# Designing an antibody Fv against an Enterococcus DUF3343 protein

How can an antibody grip a surface where positive and negative charges lie among small hydrophobic patches and exposed backbone? This site on a DUF3343 domain-containing protein from Enterococcus poses that problem across helices, strands and loops.

Target sequence: MQTYGVALFYSTREAMKAEEIAKEAQLAVRIIPTPEKIHASCGFSLKYPLKEEEALMSLLTAAEIASEGFYHAAQEGLKTNYILVQKG

Starting antibody: VH: EVQLVQSGAEVKKPGASVKVSCKASGYTLTDADMHWVRQAPGQGLEWIGYIYTVTGSTTYRRKFQGRVTMTADTSTSTVYMELSSLRSEDTAVYYCARAEDFSYAADYWGQGTLVTVSS VL: DVQVTQSPSSLSASVGDRVTITCRSSQSLLYVTGDNFLSWYLHKPGKAPQLLIYEASKRASGVPDRFSGSGSGTDFTLTISSLQPEDFATYYCQQFYNYRWTFGQGTKVEIK

Folding the sequences together gives this model.
Amino acid sequence: MQTYGVALFYSTREAMKAEEIAKEAQLAVRIIPTPEKIHASCGFSLKYPLKEEEALMSLLTAAEIASEGFYHAAQEGLKTNYILVQKG
Amino acid sequence: EVQLVQSGAEVKKPGASVKVSCKASGYTLTDADMHWVRQAPGQGLEWIGYIYTVTGSTTYRRKFQGRVTMTADTSTSTVYMELSSLRSEDTAVYYCARAEDFSYAADYWGQGTLVTVSS
Amino acid sequence: DVQVTQSPSSLSASVGDRVTITCRSSQSLLYVTGDNFLSWYLHKPGKAPQLLIYEASKRASGVPDRFSGSGSGTDFTLTISSLQPEDFATYYCQQFYNYRWTFGQGTKVEIK
């Protein structure tokens, strides 16, 4: 079973900017298509390791990048469950 | 099961270009990035670069900048690597390799494509 | 560019021997998360490389326990505790740093 975080954004521009600043801060991140099970404003989201979550949230706040929310994903084989952990 | 199947061997003359394909199956292409690695005869593995399959953005090793182009076609689940201005030292087996998220290791490799550059 | 140096470049060994290969990076591979993104591969002529170890010390799926990885920062080691006939191959370390890969020069393990 794999676990990871998914950060949602209001626009593709915000998602791409979030990825850029996270990589500059040496955080491991990946843009992904927003999972179909998650209702979101934008088709791209940021996948990240859960141990980076506090650092990522702080970075986004400092850069004034608004997130639409944060989910935790639990993936086992082809099945993934998502739990909302913070609204934006 | 994840599988990467590359196009067949190529023979090219110096100054030509070659385009190698890598068809992915067993996963969604945008779930992982694709790297290209080559091995010239008698040499070690050499990283060429990768394509960030979600956005199409690329990062190339400095020595290949300007001669290599990587593209992805998500509709056919295929990644391409084109190397231009070929020289004899570009003779090598070229591999595509899938990068596992956050481990940044190549967990699956294509079978390799021999590119021979001879006058 | 971050450089990585493998040693030895070749070695001769017998079945049952303990084999140690080292990989030294010019930059620390220790990320702020505590991870070291250093991998080890086995490569035989005519075949694709095979992942053995990732994140310095984690065995890839299906890799026997005789393969182990260790190290942190700049210095890393692959150990084969008891060499088997199928282990005669060339071994590569591969580092990840700032979204770029670098392979070591390789270590050829030959039958004595």

All structures and binding effects here are computed predictions, not measurements. Numbering is sequential along each chain. Antibody residues are marked heavy-chain or light-chain, and unmarked residues belong to the target. Each step modifies the parent sequence, the best design so far, and substitutions carry forward only where stated.

## Step 1

What do heavy-chain Y52D and light-chain Y31R do? The first tyrosine, in CDR-H2, lies against R30 and hydrogen-bonds to E19 and the I31 backbone. The second, in CDR-L1, grazes Q26.

Prediction: The modelled interaction gets much stronger, and this becomes the parent sequence. The arginine forms a salt bridge with E52, a plausible source of the gain. The aspartate sits near the similarly charged E19, so its contacts suggest no obvious benefit.

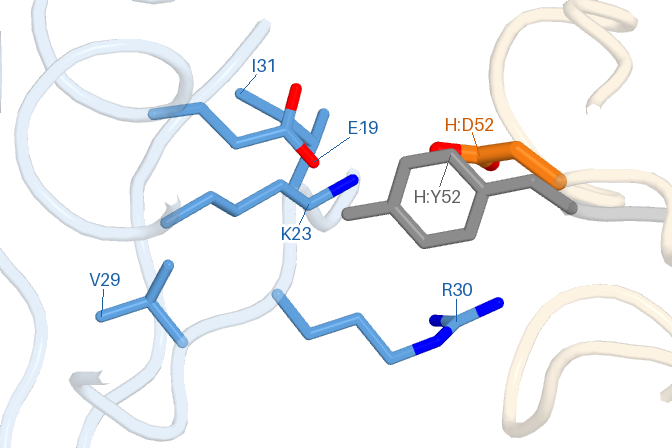
Heavy-chain Y52D near E19, R30 and I31, with the old side chain gray, the new one orange and target residues blue. Dashes in these pictures mark polar contacts in a single prediction; only those that persist from model to model count as bonds in the text.

## Step 2

What follows from heavy-chain T53P and D101T? The CDR-H2 threonine hydrogen-bonds to R30, and the CDR-H3 aspartate pairs with K47.

Prediction: Predicted affinity is about unchanged. Both bonds disappear, but the new threonine rests against K47 and heavy-chain D52 gains a salt bridge to R30, which may compensate.

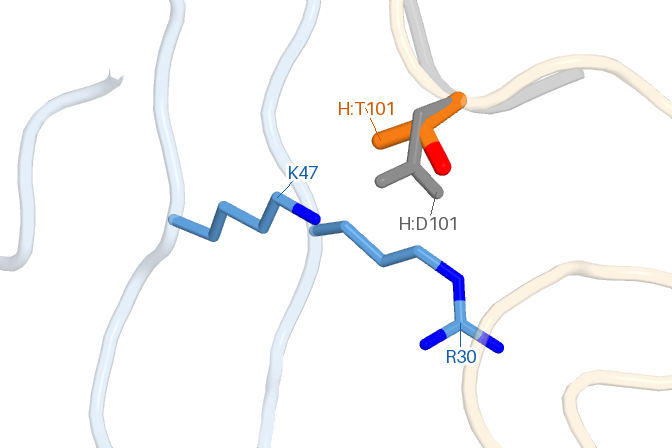
Heavy-chain D101T beside R30 and K47.

## Step 3

How do heavy-chain D31W and F102V fare with light-chain Y99W? The CDR-H1 aspartate skims R30, the CDR-H3 phenylalanine nestles among Y4, A28, K47, Y48 and P49, and the CDR-L3 tyrosine meets K23.

Prediction: The variant is predicted to bind far worse. Valine retains only P49, although the heavy-chain tryptophan reaches Y4 and the light-chain one bonds to the K23 backbone. Losing the CDR-H3 aromatic ring is a likely cost.

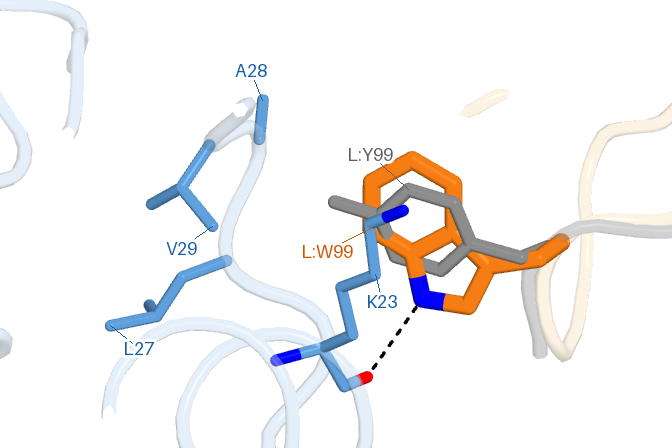
Light-chain Y99W near K23, L27 and V29.

## Step 4

What about heavy-chain A32N with light-chain T33S and Y99L? The alanine brushes R30, while the threonine and tyrosine contact K51 and K23, respectively.

Prediction: The predicted effect is positive, and all three enter the parent sequence. Each keeps its predecessor's contact, while light-chain V32 gains E52 and light-chain K58 approaches the similarly charged K51. These shifts do not clearly explain the gain.

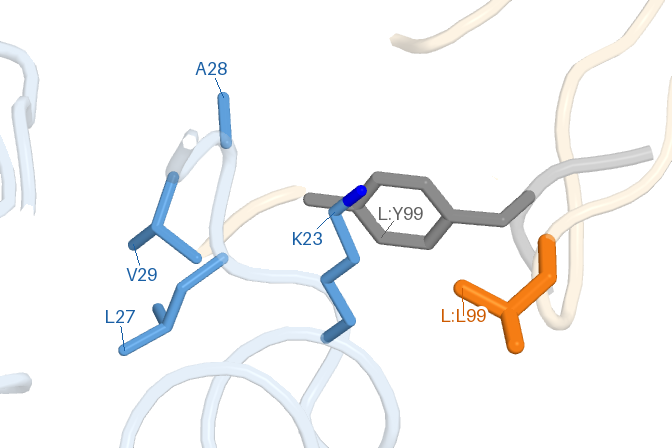
Light-chain Y99L near K23, L27 and V29.

## Step 5

What happens with heavy-chain D33I and light-chain F37D? The CDR-H1 aspartate forms a salt bridge with R30, and the CDR-L1 phenylalanine covers Q26 and A28.

Prediction: Predicted affinity decreases sharply. Both replacements make only glancing contact, and R30 loses its bond to heavy-chain T53 while pairing with heavy-chain D101. The lost charge pair, the uncovered target loop or both may be responsible.

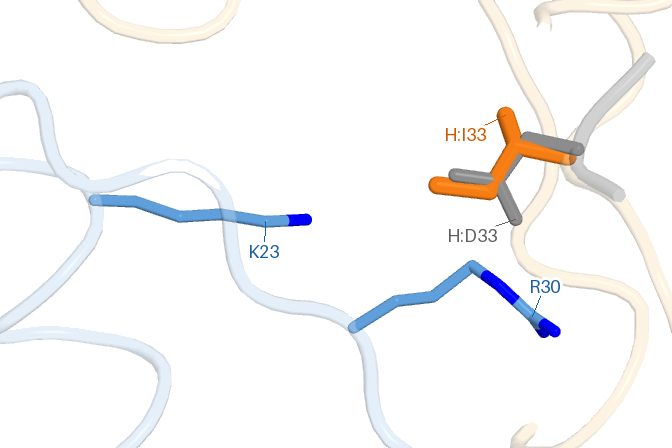
Heavy-chain D33I with K23 and R30.

## Step 6

How does heavy-chain T53P behave alongside heavy-chain D101V? The original residues bond to R30 and K47, respectively, on the target's strands.

Prediction: The variant roughly matches the parent sequence in silico. Both bonds go, valine leans on R30, and heavy-chain D33 and D52 gain salt bridges to K23 and R30. Neighboring acids seem able to make up the loss.

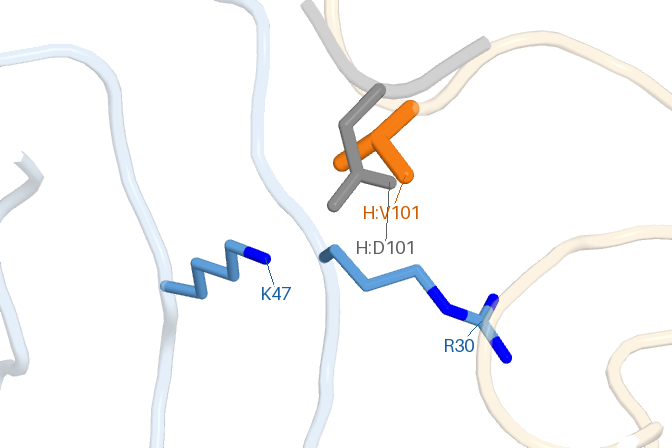
Heavy-chain D101V beside R30 and K47.

## Step 7

What comes of light-chain F37Y and L99Y? The phenylalanine lies over Q26 and A28, and the leucine against K23.

Prediction: The pair is predicted to bind better and joins the parent sequence. Light-chain Y37 hydrogen-bonds to the backbone of Q26 and A28, and light-chain Y99 to that of L27 and V29. Tyrosine hydroxyls probably suit this loop's exposed peptide groups, though neither substitution is tested alone.

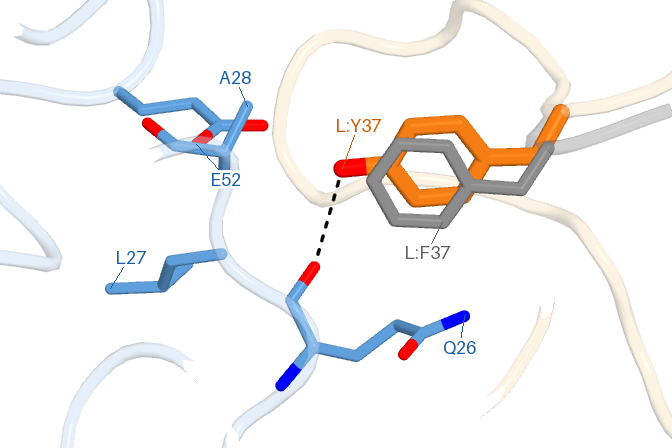
Light-chain F37Y near Q26, L27 and A28.

## Step 8

What do heavy-chain T53P and light-chain L29I and Y37H change? The threonine bonds to R30, the CDR-L1 leucine has no lasting target contact, and the tyrosine bonds to the Q26 and A28 backbone.

Prediction: The modelled interaction gets weaker. Histidine only grazes A28, proline skims R30, and isoleucine remains unengaged. Since the proline is tolerated in other combinations, the lost tyrosine bonds are a likelier cause.

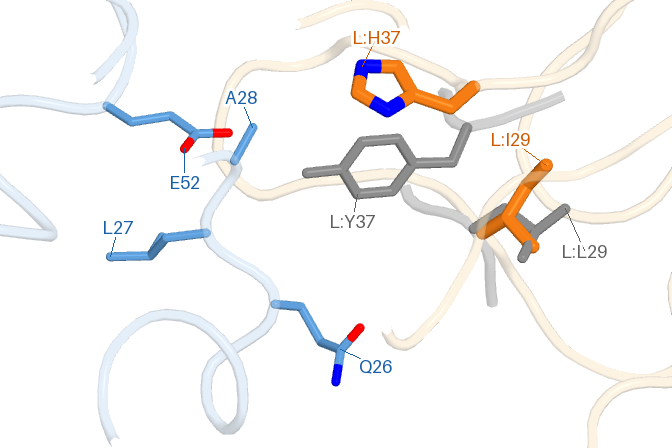
Light-chain Y37H and L29I, shown with Q26 and A28.

## Step 9

How does heavy-chain V54L combine with light-chain S33Q and Y37H? The CDR-H2 valine touches P33 and F44, the serine meets K51, and the tyrosine holds the Q26 and A28 backbone.

Prediction: The variant greatly underperforms in silico. Leucine adds I31 and I32 and glutamine adds E52, but histidine again forfeits the backbone bonds. That loss, perhaps with glutamine's bulk, appears to outweigh the added contact.

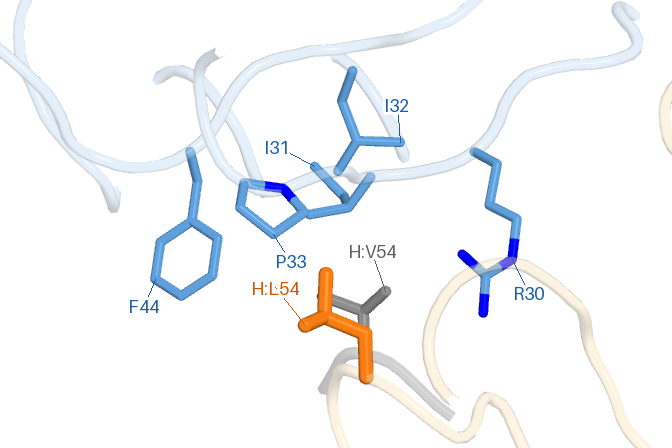
Heavy-chain V54L among I31, I32, P33 and F44.

## Step 10

What if heavy-chain V54L accompanies light-chain F96M and Y99R? The valine contacts P33 and F44. In CDR-L3, the phenylalanine's backbone bonds to Q26, while the tyrosine touches K23 and bonds to the L27 and V29 backbone.

Prediction: Predicted affinity stays about level. Arginine preserves the tyrosine's bonds despite K23's positive charge, and methionine loses Q26. Leucine's added contact with I31 and I32 may offset these costs.

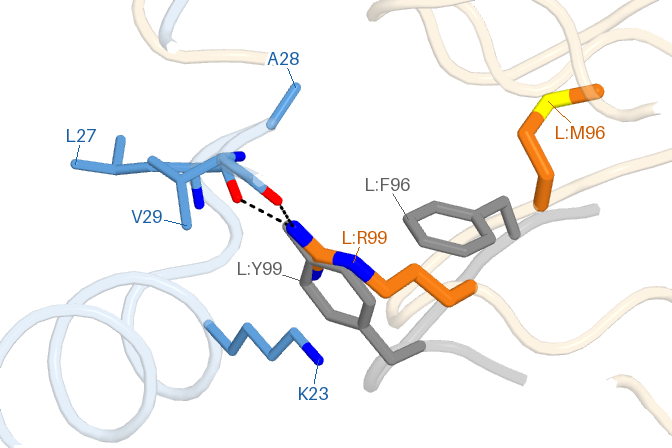
Light-chain Y99R and F96M, shown with K23, L27 and V29.

## Step 11

What results from heavy-chain N32Y, T55D and E100D? The asparagine's backbone bonds to R30, the CDR-H2 threonine touches I31, and the CDR-H3 glutamate has no consistent target partner.

Prediction: The predicted effect is negative. The R30 bond disappears, heavy-chain D55 sits near E19, and heavy-chain D100 stays unengaged. Charge repulsion and the missing bond could both contribute.

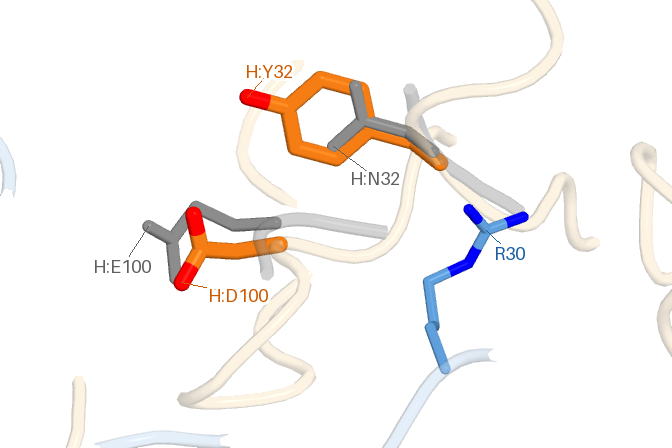
Heavy-chain N32Y and E100D, shown with R30.

## Step 12

How do heavy-chain Y104R and light-chain S33K and Y99R fare? The CDR-H3 tyrosine contacts A28 and bonds to the V29 backbone. The serine meets K51, and the light-chain tyrosine engages K23, L27 and V29.

Prediction: Predicted affinity decreases steeply. Heavy-chain R104 keeps the V29 bond but lies near K23, light-chain R99 loses the backbone bonds, and the lysine touches K51 and E52. Accumulating positive charge around target lysines is probably unfavorable.

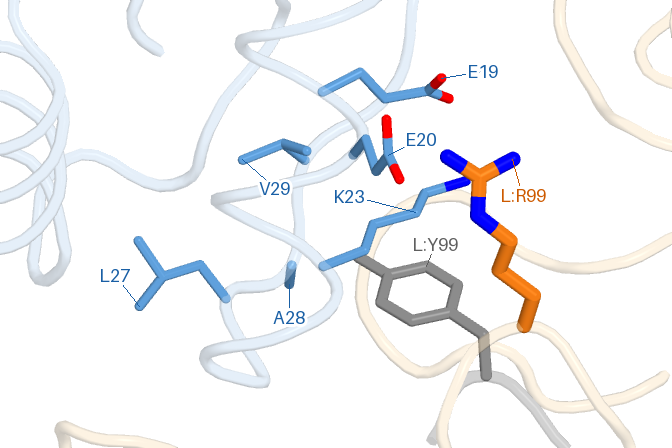
Light-chain Y99R near E19, E20 and K23.

## Step 13

What do heavy-chain D31Y and F102Y bring? The aspartate brushes R30, and the phenylalanine contacts A28, K47, Y48 and P49.

Prediction: The modelled interaction is about as strong as before. Heavy-chain Y31 bonds to R30 through its backbone, while heavy-chain Y102 keeps only P49. Retaining an aromatic ring may matter more than its exact contacts.

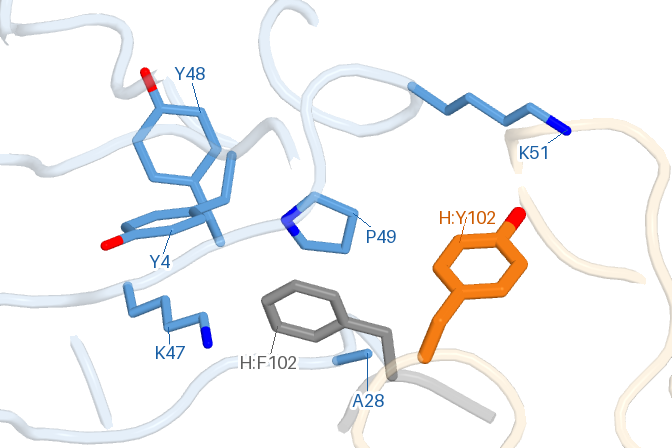
Heavy-chain F102Y among A28, K47, Y48 and P49.

## Step 14

What about heavy-chain D31Y with light-chain V32L and S33Q? The aspartate skims R30, the CDR-L1 valine rests against L27 and E52, and the serine meets K51.

Prediction: This combination is predicted to bind much worse. Tyrosine makes only faint contacts, leucine loses both of valine's partners, and glutamine adds E52. Given step 13, the larger CDR-L1 side chains are the likelier problem.

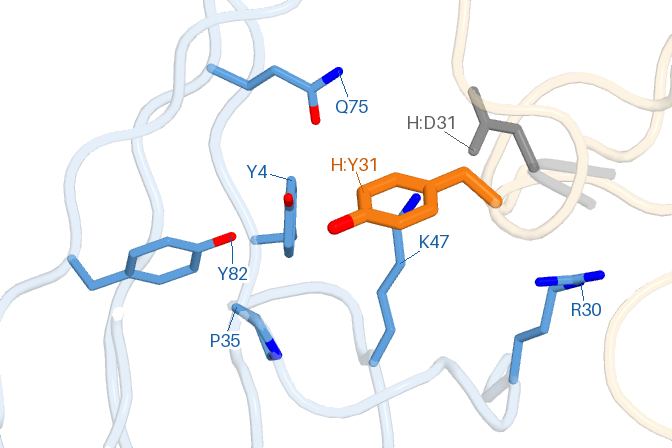
Heavy-chain D31Y near Y4, R30 and K47.

## Step 15

What follows from heavy-chain N32Y and F102L plus light-chain F96Y? The asparagine and light-chain phenylalanine bond through their backbones to R30 and Q26, respectively. The heavy-chain phenylalanine contacts A28 and K47 through P49.

Prediction: The predicted effect is strongly negative. Both backbone bonds vanish, while leucine touches V29 and K47 through P49. Step 10 tolerates losing those bonds, which casts suspicion on the missing aromatic ring or the added tyrosines.

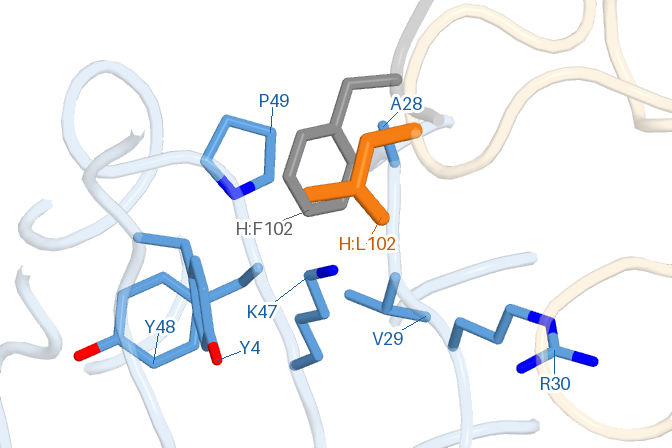
Heavy-chain F102L among V29, K47, Y48 and P49.

## Step 16

How do heavy-chain D52Y and light-chain Y37F perform? The aspartate sits near E19, and the tyrosine bonds to the Q26 and A28 backbone.

Prediction: The modelled interaction gets far weaker. Phenylalanine covers the loop but lacks the bonding hydroxyl. Heavy-chain Y52 regains R30 and I31, while its CDR-H2 neighbors lose contact with F44 and I31. Either reversal could contribute.

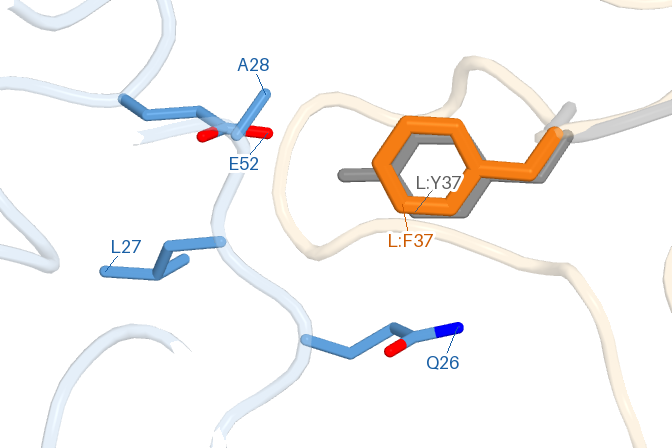
Light-chain Y37F near Q26, L27 and A28.

## Step 17

What happens with heavy-chain D31Y and light-chain R31S and Y37I? The aspartate grazes R30, the arginine pairs with E52, and the tyrosine holds the Q26 and A28 backbone.

Prediction: The variant underperforms in silico. Neither light-chain replacement keeps steady target contact, which probably outweighs the new backbone bond from heavy-chain Y31 to R30.

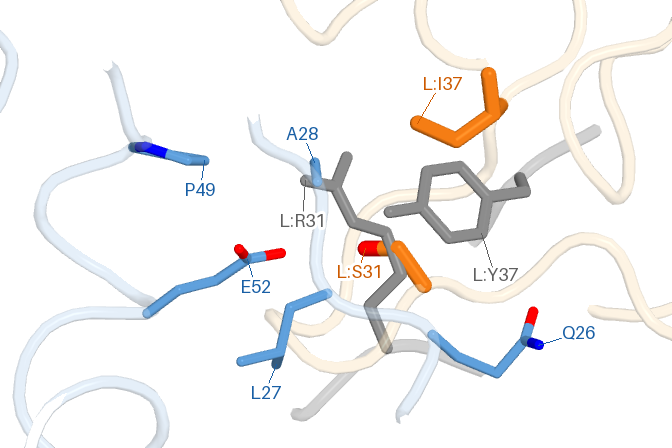
Light-chain Y37I and R31S, shown with Q26, A28 and E52.

## What does this target want from a binder?

The best design comes from step 7 and is predicted to bind far better than the start. It carries heavy-chain A32N and Y52D and light-chain Y31R, T33S and F37Y.

Final antibody: VH: EVQLVQSGAEVKKPGASVKVSCKASGYTLTDNDMHWVRQAPGQGLEWIGYIDTVTGSTTYRRKFQGRVTMTADTSTSTVYMELSSLRSEDTAVYYCARAEDFSYAADYWGQGTLVTVSS VL: DVQVTQSPSSLSASVGDRVTITCRSSQSLLRVSGDNYLSWYLHKPGKAPQLLIYEASKRASGVPDRFSGSGSGTDFTLTISSLQPEDFATYYCQQFYNYRWTFGQGTKVEIK

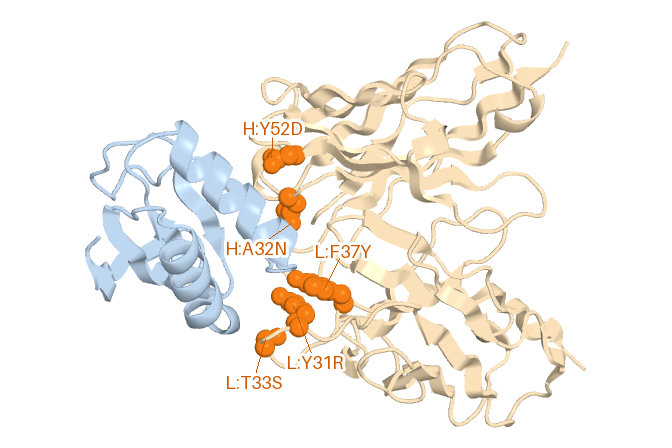
The final complex, with the target pale blue, the antibody pale orange and side chains that differ from the start as orange spheres.

Because substitutions come in groups, preferences at single positions are inferences. The predictions favor hydrogen bonds to the backbone from Q26 to V29, especially from tyrosine at light-chain 37, supported by light-chain Y99 and heavy-chain Y104. They also favor an aromatic ring at heavy-chain 102 beside P49, arginine at light-chain 31 facing E52, and aspartate at heavy-chain 33 facing R30. Aspartate appears preferable to tyrosine at heavy-chain 52, although its own contacts do not explain why.

Heavy-chain 53 and 101 tolerate change, and heavy-chain 54 appears to accept valine or leucine against P33 and F44. The predictions discourage enlarging light-chain 32 and 33, adding another acid near E19, and clustering positive charges around K23 and K51.